Mutating a minibinder against a Rhizobium ferric siderophore reductase

The binder covered an exposed β-strand of the NADPH-dependent ferric siderophore reductase from Rhizobium, together with a neighbouring helix and loops. This surface offered backbone groups for strand pairing and a patch of leucines bordered by polar and charged side chains. All structures and binding changes described here were computed, not measured.

Target sequence: MVATDFDWYLLVGDETALAAIGRRLEELPASAHALVVAEVAGPEEEQALESKARLTTLWLHRSAAPAGTTDQLDQALRGLTLPVGDGYVWIACETLIAKRLRAIMVDERQHPKAWIIAAAGYWKRGQADFHETHGD

Starting 70-residue minibinder: QYLYLPFLQPRDGRPIRLTLQRADGSTTEYDLNDDNVDEADRAIEERARANGGRVDLEVDGKPRSIQIPV

Predicted complex (target, then binder):
């Protein structure tokens, strides 16, 4: 469950996280800004995402690169201009990538640690337990 | 509201190459910097709004797409 008292929400992940991202987007109030940054293999892997919140989605395409070998998510988070106000960051992707992305937000962007969740290490391709578990 | 392009700010002083297809089929290319980022961001928003909120673009030769609210 995503906290609902923030001005903006940044949801970051790969195709394995899209269902969870979609569920979190459904919980957001209309007053919020939602930013999704999702890496997928190509355009055919994009999904329609909807929210009451003002939603902008950036789709990154891995193309021929193997999963876990790109730095596009890293580059996007480094360059992302965040909306004004308080923001909550949710990261769900491969474990080592998730750790790198959290470090970017904390160490490079100076985002409060308490307002970042990285669901590192609990998901794997084909593992079914993701949507009920927070990145504890 | 300019939600995508500002997060493409140059790293290490090197410009980021943006290629945007306009509605008339022509392309516009930017070497993004502090002087042109606002213009490029507006162009992305205009193209997305003309296309149901979606725009396809290339950033440093990598294909990306943006979906904004319409």
């Amino acid at each position: 469950m995503v906290a609902t008292d923030f001005d903006w929400y940044l949801l970051v992940g790969d195709e394995t996280a899209l269902a969870a991202i979609g569920r979190r987007l459904e919980e957001l109030p209309a007053s919020a800004h939602a930013l999704v940054v999702a890496e997928v293999a190509g355009p055919e892997e994009e999904q329609a995402l909807e929210s009451k919140a003002r939603l902008t989605t950036l789709w990154l395409h891995r193309s021929a690169a193997p999963a876990g070998t790109t730095d596009q998510l890293d580059q996007a988070l480094r360059g992302l201009t965040l909306p004004v106000g308080d923001g909550y960051v949710w990261i769900a992707c491969e474990t080592l990538i998730a750790k790198r992305l959290r470090a970017i937000m904390v160490d490079e962007r100076q985002h409060p640690k308490a307002w970042i969740i990285a669901a590192a290490g609990y998901w794997k391709r084909g593992q079914a337990d993701f949507h009920e578990t927070h990145g504890d | 509201q300019y939600l995508y392009l500002p997060f493409l700010q140059p790293r290490d002083g090197r410009p980021i190459r943006l290629t945007l297809q306009r509605a008339d089929g022509s392309t516009t290319e930017y070497d993004l910097n502090d002087d042109n980022v606002d213009e490029a961001d507006r162009a992305i928003e205009e193209r997305a709004r003309a296309n149901g909120g979606r725009v396809d673009l290339e950033v440093d030769g990598k294909p990306r797409s943006i979906q904004i609210p319409v």

Initially, the binder's fourth strand paired with the target strand, Ser65 opposite target Trp59 and Gln67 opposite target Thr57. Binder Phe7 and Arg64 lay against the leucines, and binder Arg54 formed a salt bridge with target Glu46. Each trial was built on and compared with the reference, the best design up to that point.

1. Tyr4Arg and Gln67Ser gave a large predicted gain and were carried forward. In the binder's N-terminal loop, Tyr4 had lacked a stable partner, whereas arginine hydrogen-bonded to target Thr56 and the Leu55 backbone, despite approaching the like-charged target Arg54. Ser67 preserved the strand pairing with target Thr57 and added a hydrogen bond to Trp59. Binder Glu45 also gained a salt bridge with target Arg54. Either mutation, or both, could have supplied the benefit.

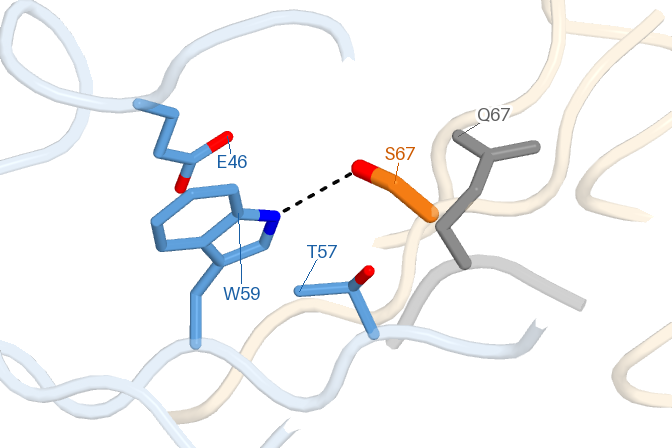
Gln67Ser beside target Glu46, Thr57 and Trp59, with the old side chain gray, the new one orange and target residues blue. Dashes in these pictures mark polar contacts in a single prediction; only those that persist from model to model count as bonds in the text.

2. With Tyr2Val, Pro6His and Pro69His, predicted affinity decreased, and the reference stood. Val2 gave up the tyrosine's contact with target His33, and His6 lay against target Gly79 instead of Leu35 and Pro83. In the shifted pose, position 69 exchanged packing against target Leu55 for a backbone hydrogen bond to Thr57. The new contacts of these loop residues apparently did not repay the lost packing.

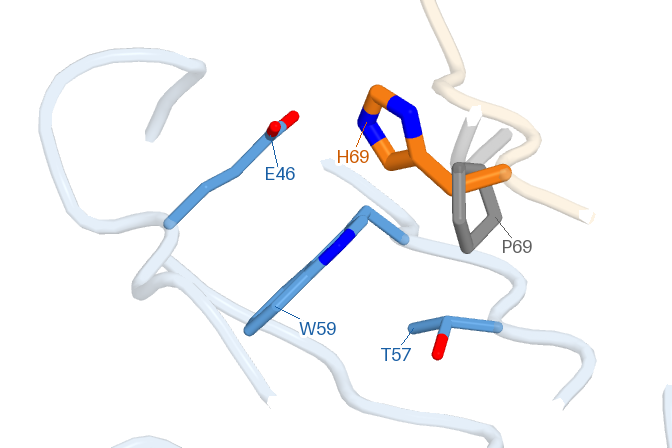
Pro69His near target Glu46, Thr57 and Trp59, with the old binder overlaid on the new pose.

3. Arg4Tyr, Gln9Tyr and Ser65Ile were predicted to be strongly deleterious and were discarded. The binder shifted, position 4 lost its hydrogen bonds to target Leu55 and Thr56, and loop position 9 let go of target Thr81. Ser65 had bonded to target Glu46 and the Trp59 backbone; isoleucine, which has no hydroxyl, made only a backbone hydrogen bond to target Gln47. Any of these losses could have contributed.

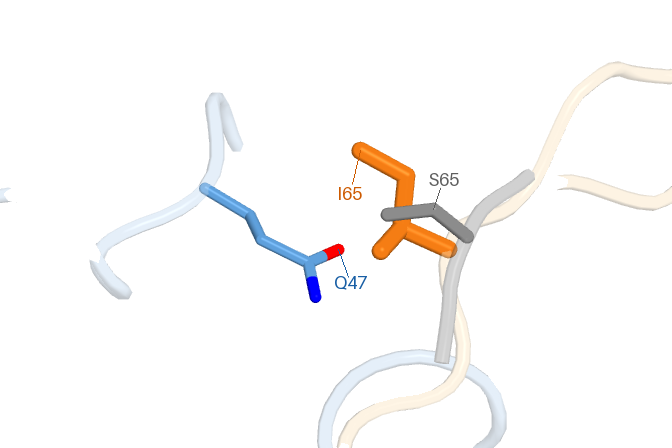
Ser65Ile near target Gln47, with the old binder overlaid on the new pose.

4. Binder Arg54Leu lowered predicted affinity sharply. From the third strand, the arginine had formed a salt bridge with target Glu46, which a shorter, uncharged leucine could not supply. The variant could not be placed reliably on the target, suggesting that this charge pair helped to position the binder. Arginine was retained.

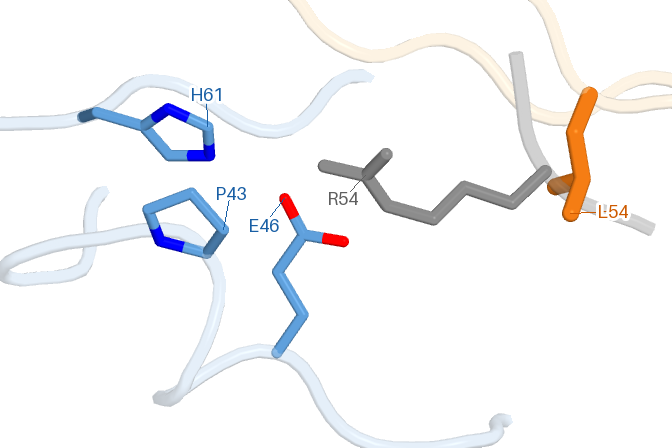
Binder Arg54Leu with target Pro43, Glu46 and His61.

5. Ser65Trp produced a large predicted loss, so serine stayed. The serine sat within the paired strand, its backbone bonded to target Trp59 and its hydroxyl to Glu46. No dependable pose emerged with tryptophan. Together with the isoleucine variant in trial 3, this suggested a site suited to a small polar side chain.

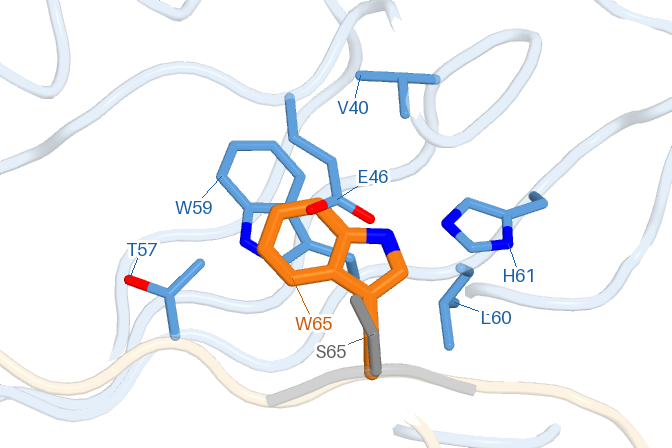
Ser65Trp superimposed on the reference pose, near target Glu46, Thr57, Trp59 and His61.

6. Ile68Val underperformed in silico and was dropped. Just beyond the fourth strand, isoleucine had rested against target Thr56, but valine, one carbon smaller, only grazed Leu55 and Thr56. The links from binder Glu45 to target Arg54 and from Ser67 to target Trp59 also disappeared. The smaller side chain probably loosened this end of the interface.

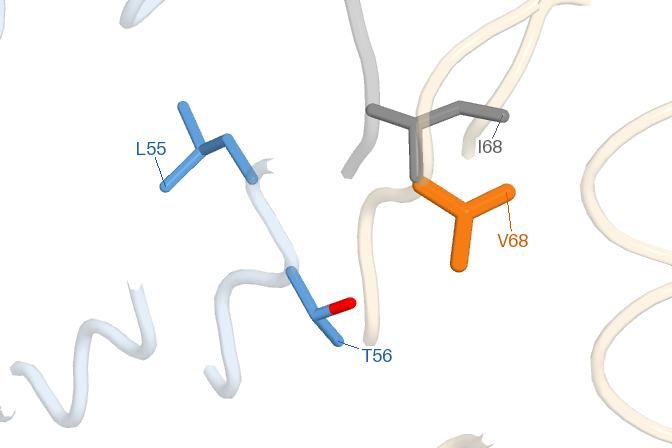
Ile68Val beside target Leu55 and Thr56.

7. After Arg4Tyr, Leu18Phe and Ser67Gln, predicted affinity was far lower, and the reference was unchanged. This combination undid trial 1 and enlarged a first-strand residue that had no persistent target contact. Losing the side-chain hydrogen bonds of Arg4 and Ser67 was a plausible cause, but the pose was too uncertain to inspect, and an effect of Phe18 on the fold could not be excluded.

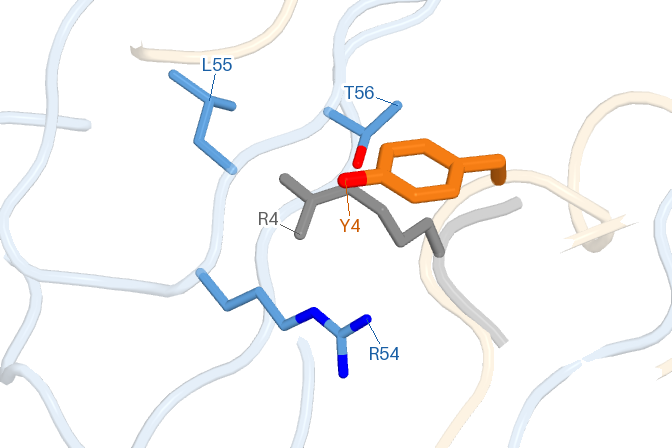
Arg4Tyr superimposed on the reference pose, near target Arg54, Leu55 and Thr56.

8. Binder Arg54Asn and Ile66Gln brought a large predicted loss and were rejected. Asparagine removed the charge that had paired with target Glu46, while glutamine put a polar amide where isoleucine had met target Leu58. As in trial 4, replacing the arginine left no trustworthy pose, so the separate cost of Gln66 remained unknown.

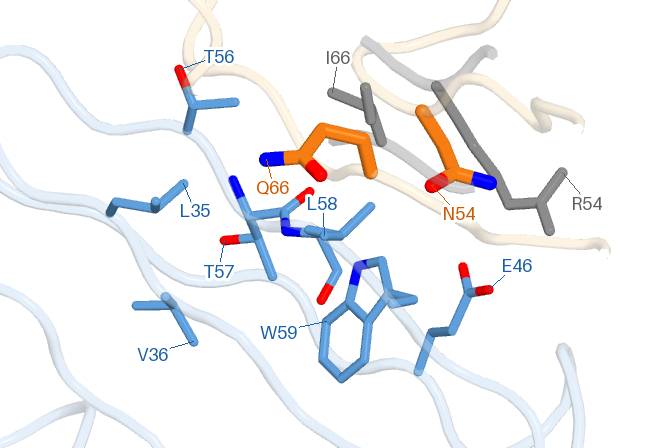
Ile66Gln and binder Arg54Asn superimposed on the reference pose, near target Glu46, Leu58 and Trp59.

9. Arg64Trp was predicted to be beneficial, and the variant became the reference. Arginine at this fourth-strand position had lain across target Leu58 and Leu60 and hydrogen-bonded to Gln72. Tryptophan kept those interactions and also reached Gln75 and Ala76 on the target helix. Its broad ring probably filled the space between strand and helix more fully, outweighing the loss of the binder's Glu45 salt bridge and the hydrogen bond from Ser67 to target Trp59.

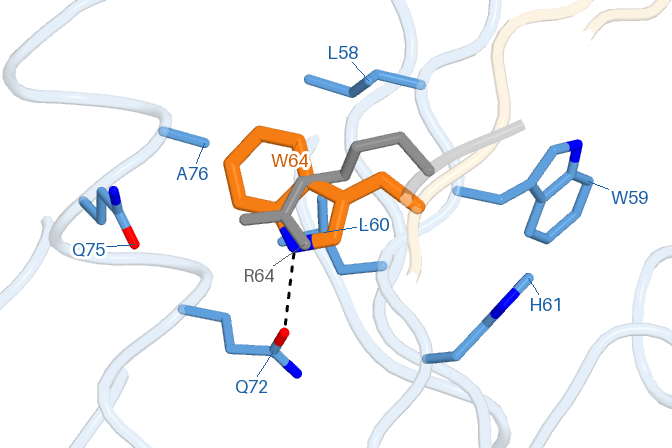
Arg64Trp among target Leu58, Leu60, Gln72, Gln75 and Ala76.

10. With Ile66Leu, predicted affinity decreased steeply, and the reference held. Isoleucine on the fourth strand had contacted target Leu58. The variant adopted a different pose, in which leucine merely brushed target Glu15, Leu18 and Gln47. The side chains differ only in branching, and the contacts did not explain so large a response.

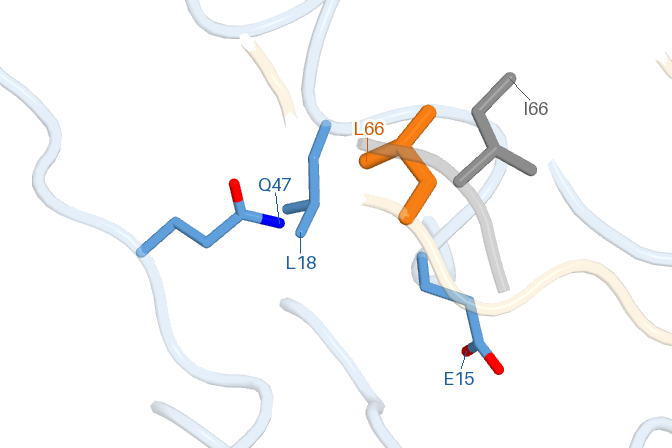
Ile66Leu near target Glu15, Leu18 and Gln47, with the old binder overlaid on the new pose.

11. Gln9Asn, Lys62Gln and Ile66Leu outperformed the reference in silico, and all were adopted. Position 9 lost its backbone hydrogen bond to target Gly79 and only skimmed Asp71 and Gln75. On the fourth strand, Gln62 gave up lysine's salt bridge with target Asp71 but still met Gln72 and Gln75, and Leu66 now packed against target Leu58. The pose shifted, letting binder Tyr2 and Arg4 form backbone hydrogen bonds with target Thr81 and Gly79, respectively, while Leu3 settled on target Leu80. This N-terminal pairing may have supplied the gain. Ile66Leu, costly alone, was evidently tolerated in this company.

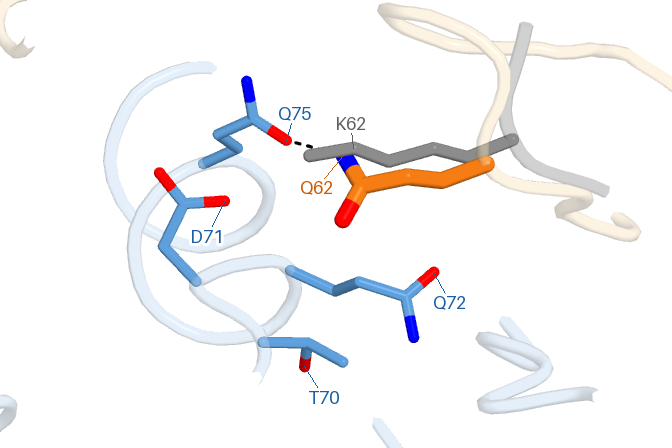
Lys62Gln beside target Thr70, Asp71, Gln72 and Gln75.

12. Trp64Gln was predicted to be highly deleterious, and tryptophan was kept. Glutamine touched only target Leu60, leaving Leu58 and the helix. The binder shifted and lost its new N-terminal pairing, although Ser65 regained a hydrogen bond to target Glu46. Like trial 9, this suggested that position 64 benefited from a large nonpolar surface.

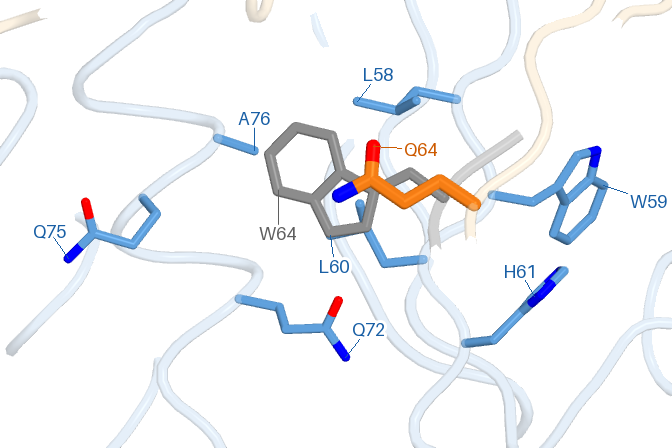
Trp64Gln among target Leu58, Leu60, Gln72, Gln75 and Ala76.

13. Arg47Gln and Arg49Ala were predicted to be roughly neutral and were not adopted. Both lay in the binder's helix, without lasting target contacts before or after mutation. Some packing disappeared elsewhere, including that of binder Leu3 against target Leu80, but removing these positive charges together appeared to matter little.

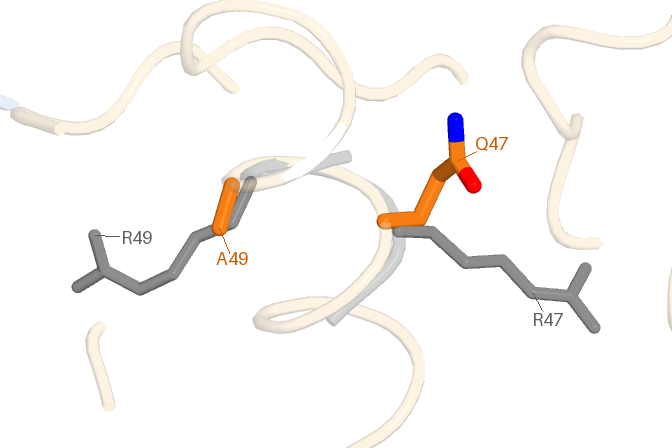
Arg47Gln and Arg49Ala, with no target residue near enough to draw.

14. Arg11Glu and Pro63Lys left predicted affinity much lower, and neither was kept. Loop residue Arg11 had formed a salt bridge with target Asp71, which glutamate would be expected to repel. Pro63 had packed against target His61 and paired with its backbone, and lysine would make that part of the fourth strand less rigid. The variant had no reliable pose, and the two effects could not be separated.

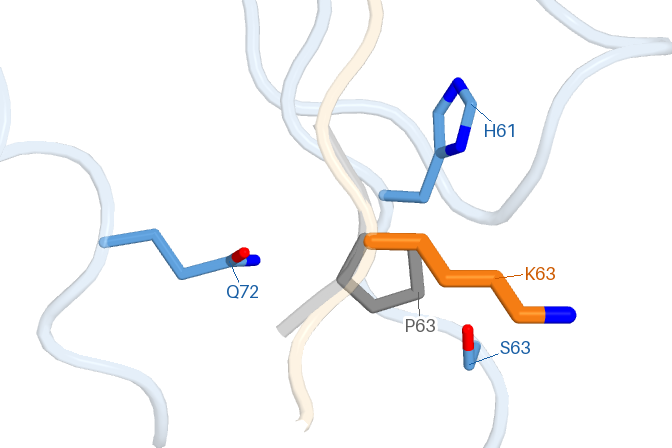
Pro63Lys near target His61, Ser63 and Gln72.

15. Tyr30Phe, Arg49Ala and Gly52Asp gave a predicted loss, leaving the reference in place. These positions, in the second strand, the helix and a loop, had no regular target partner in either design. Nevertheless, binder Tyr2 and Arg4 lost their backbone bonds to target Thr81 and Gly79, while new packing appeared, including Leu3 against target Leu35. The effect was presumably indirect.

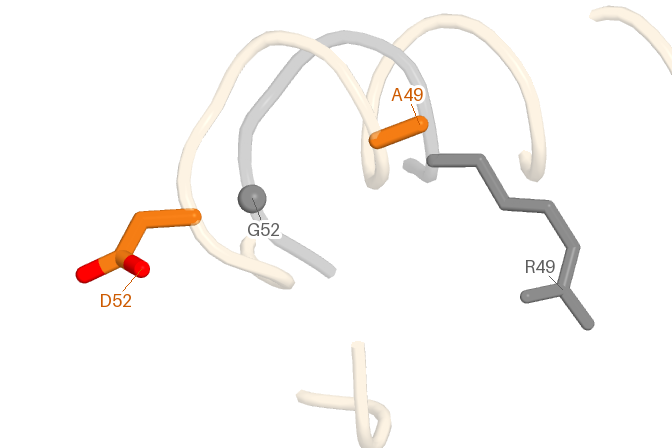
Arg49Ala and Gly52Asp, with no target residue within drawing range.

16. Arg49Ala and Gly52Asp, this time with Tyr30 intact, underperformed in silico and were set aside. The predicted loss therefore did not require Phe30. Neither mutated residue engaged the target, and only the packing of binder Pro69 against target Thr56 disappeared, so the contacts offered little explanation.

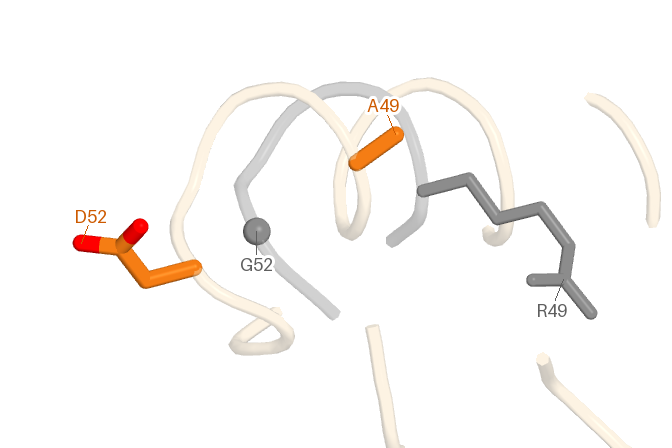
Arg49Ala and Gly52Asp, too distant from target residues for any to be drawn.

17. With Ala50Glu and Gly52Asp, predicted affinity was about unchanged, and the reference remained. Neither the helix residue nor the loop residue held a target contact before or after, although binder Pro10 gained one with target Arg78. Asp52 was thus tolerated here, as Ala49 had been in trial 13, suggesting that their cost depended on the combination.

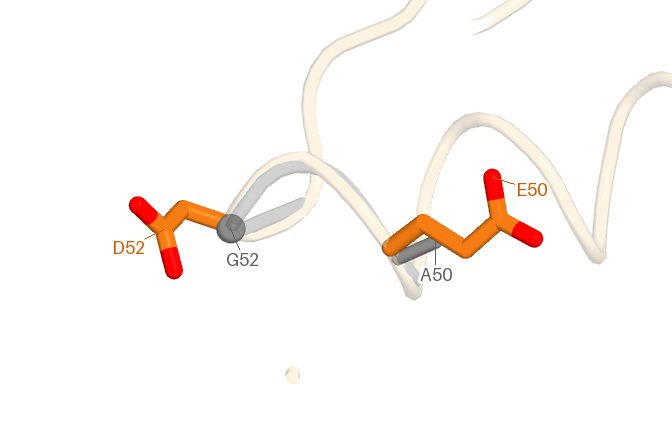
Ala50Glu and Gly52Asp, with no target residue close enough to appear.

The best design overall came from trial 11. It carried Tyr4Arg, Gln9Asn, Lys62Gln, Arg64Trp, Ile66Leu and Gln67Ser, had a confidently modelled interface, and far outperformed the starting design in silico.

Final sequence: QYLRLPFLNPRDGRPIRLTLQRADGSTTEYDLNDDNVDEADRAIEERARANGGRVDLEVDGQPWSLSIPV

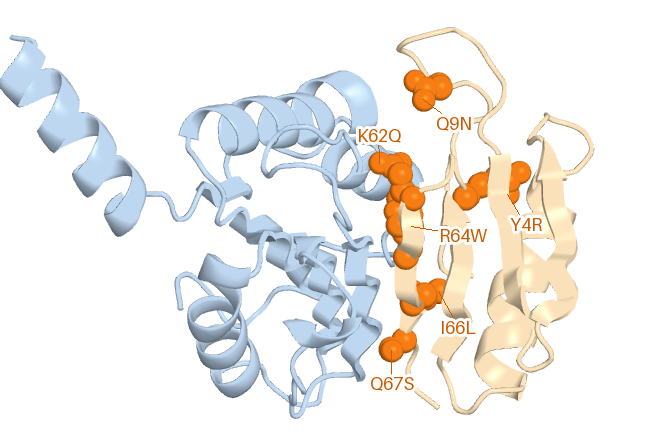
The final complex, with the target pale blue, the binder pale orange and side chains that differ from the start shown as orange spheres.

The predictions favoured a binder whose fourth strand paired through positions 63, 65 and 67 with target His61, Trp59 and Thr57. Single mutations gave the clearest side-chain preferences: a large aromatic at 64 spanning the target's leucines and helix, a small polar residue at 65, a positive charge at 54 facing target Glu46, and isoleucine over valine at 68. Combined mutations gave weaker support to arginine at 4 and 11, proline at 63, serine at 67, and an N-terminal backbone lying along target Gly79 to Thr81. Position 66 appeared to suit an aliphatic residue against target Leu58, with the choice depending on the accompanying mutations.

The predictions disfavoured removing the charge at binder position 54, enlarging 65, or shrinking 64 or 68. Mutations away from the interface in and around the binder's helix brought no predicted gain, and Arg49Ala with Gly52Asp was a combination to avoid.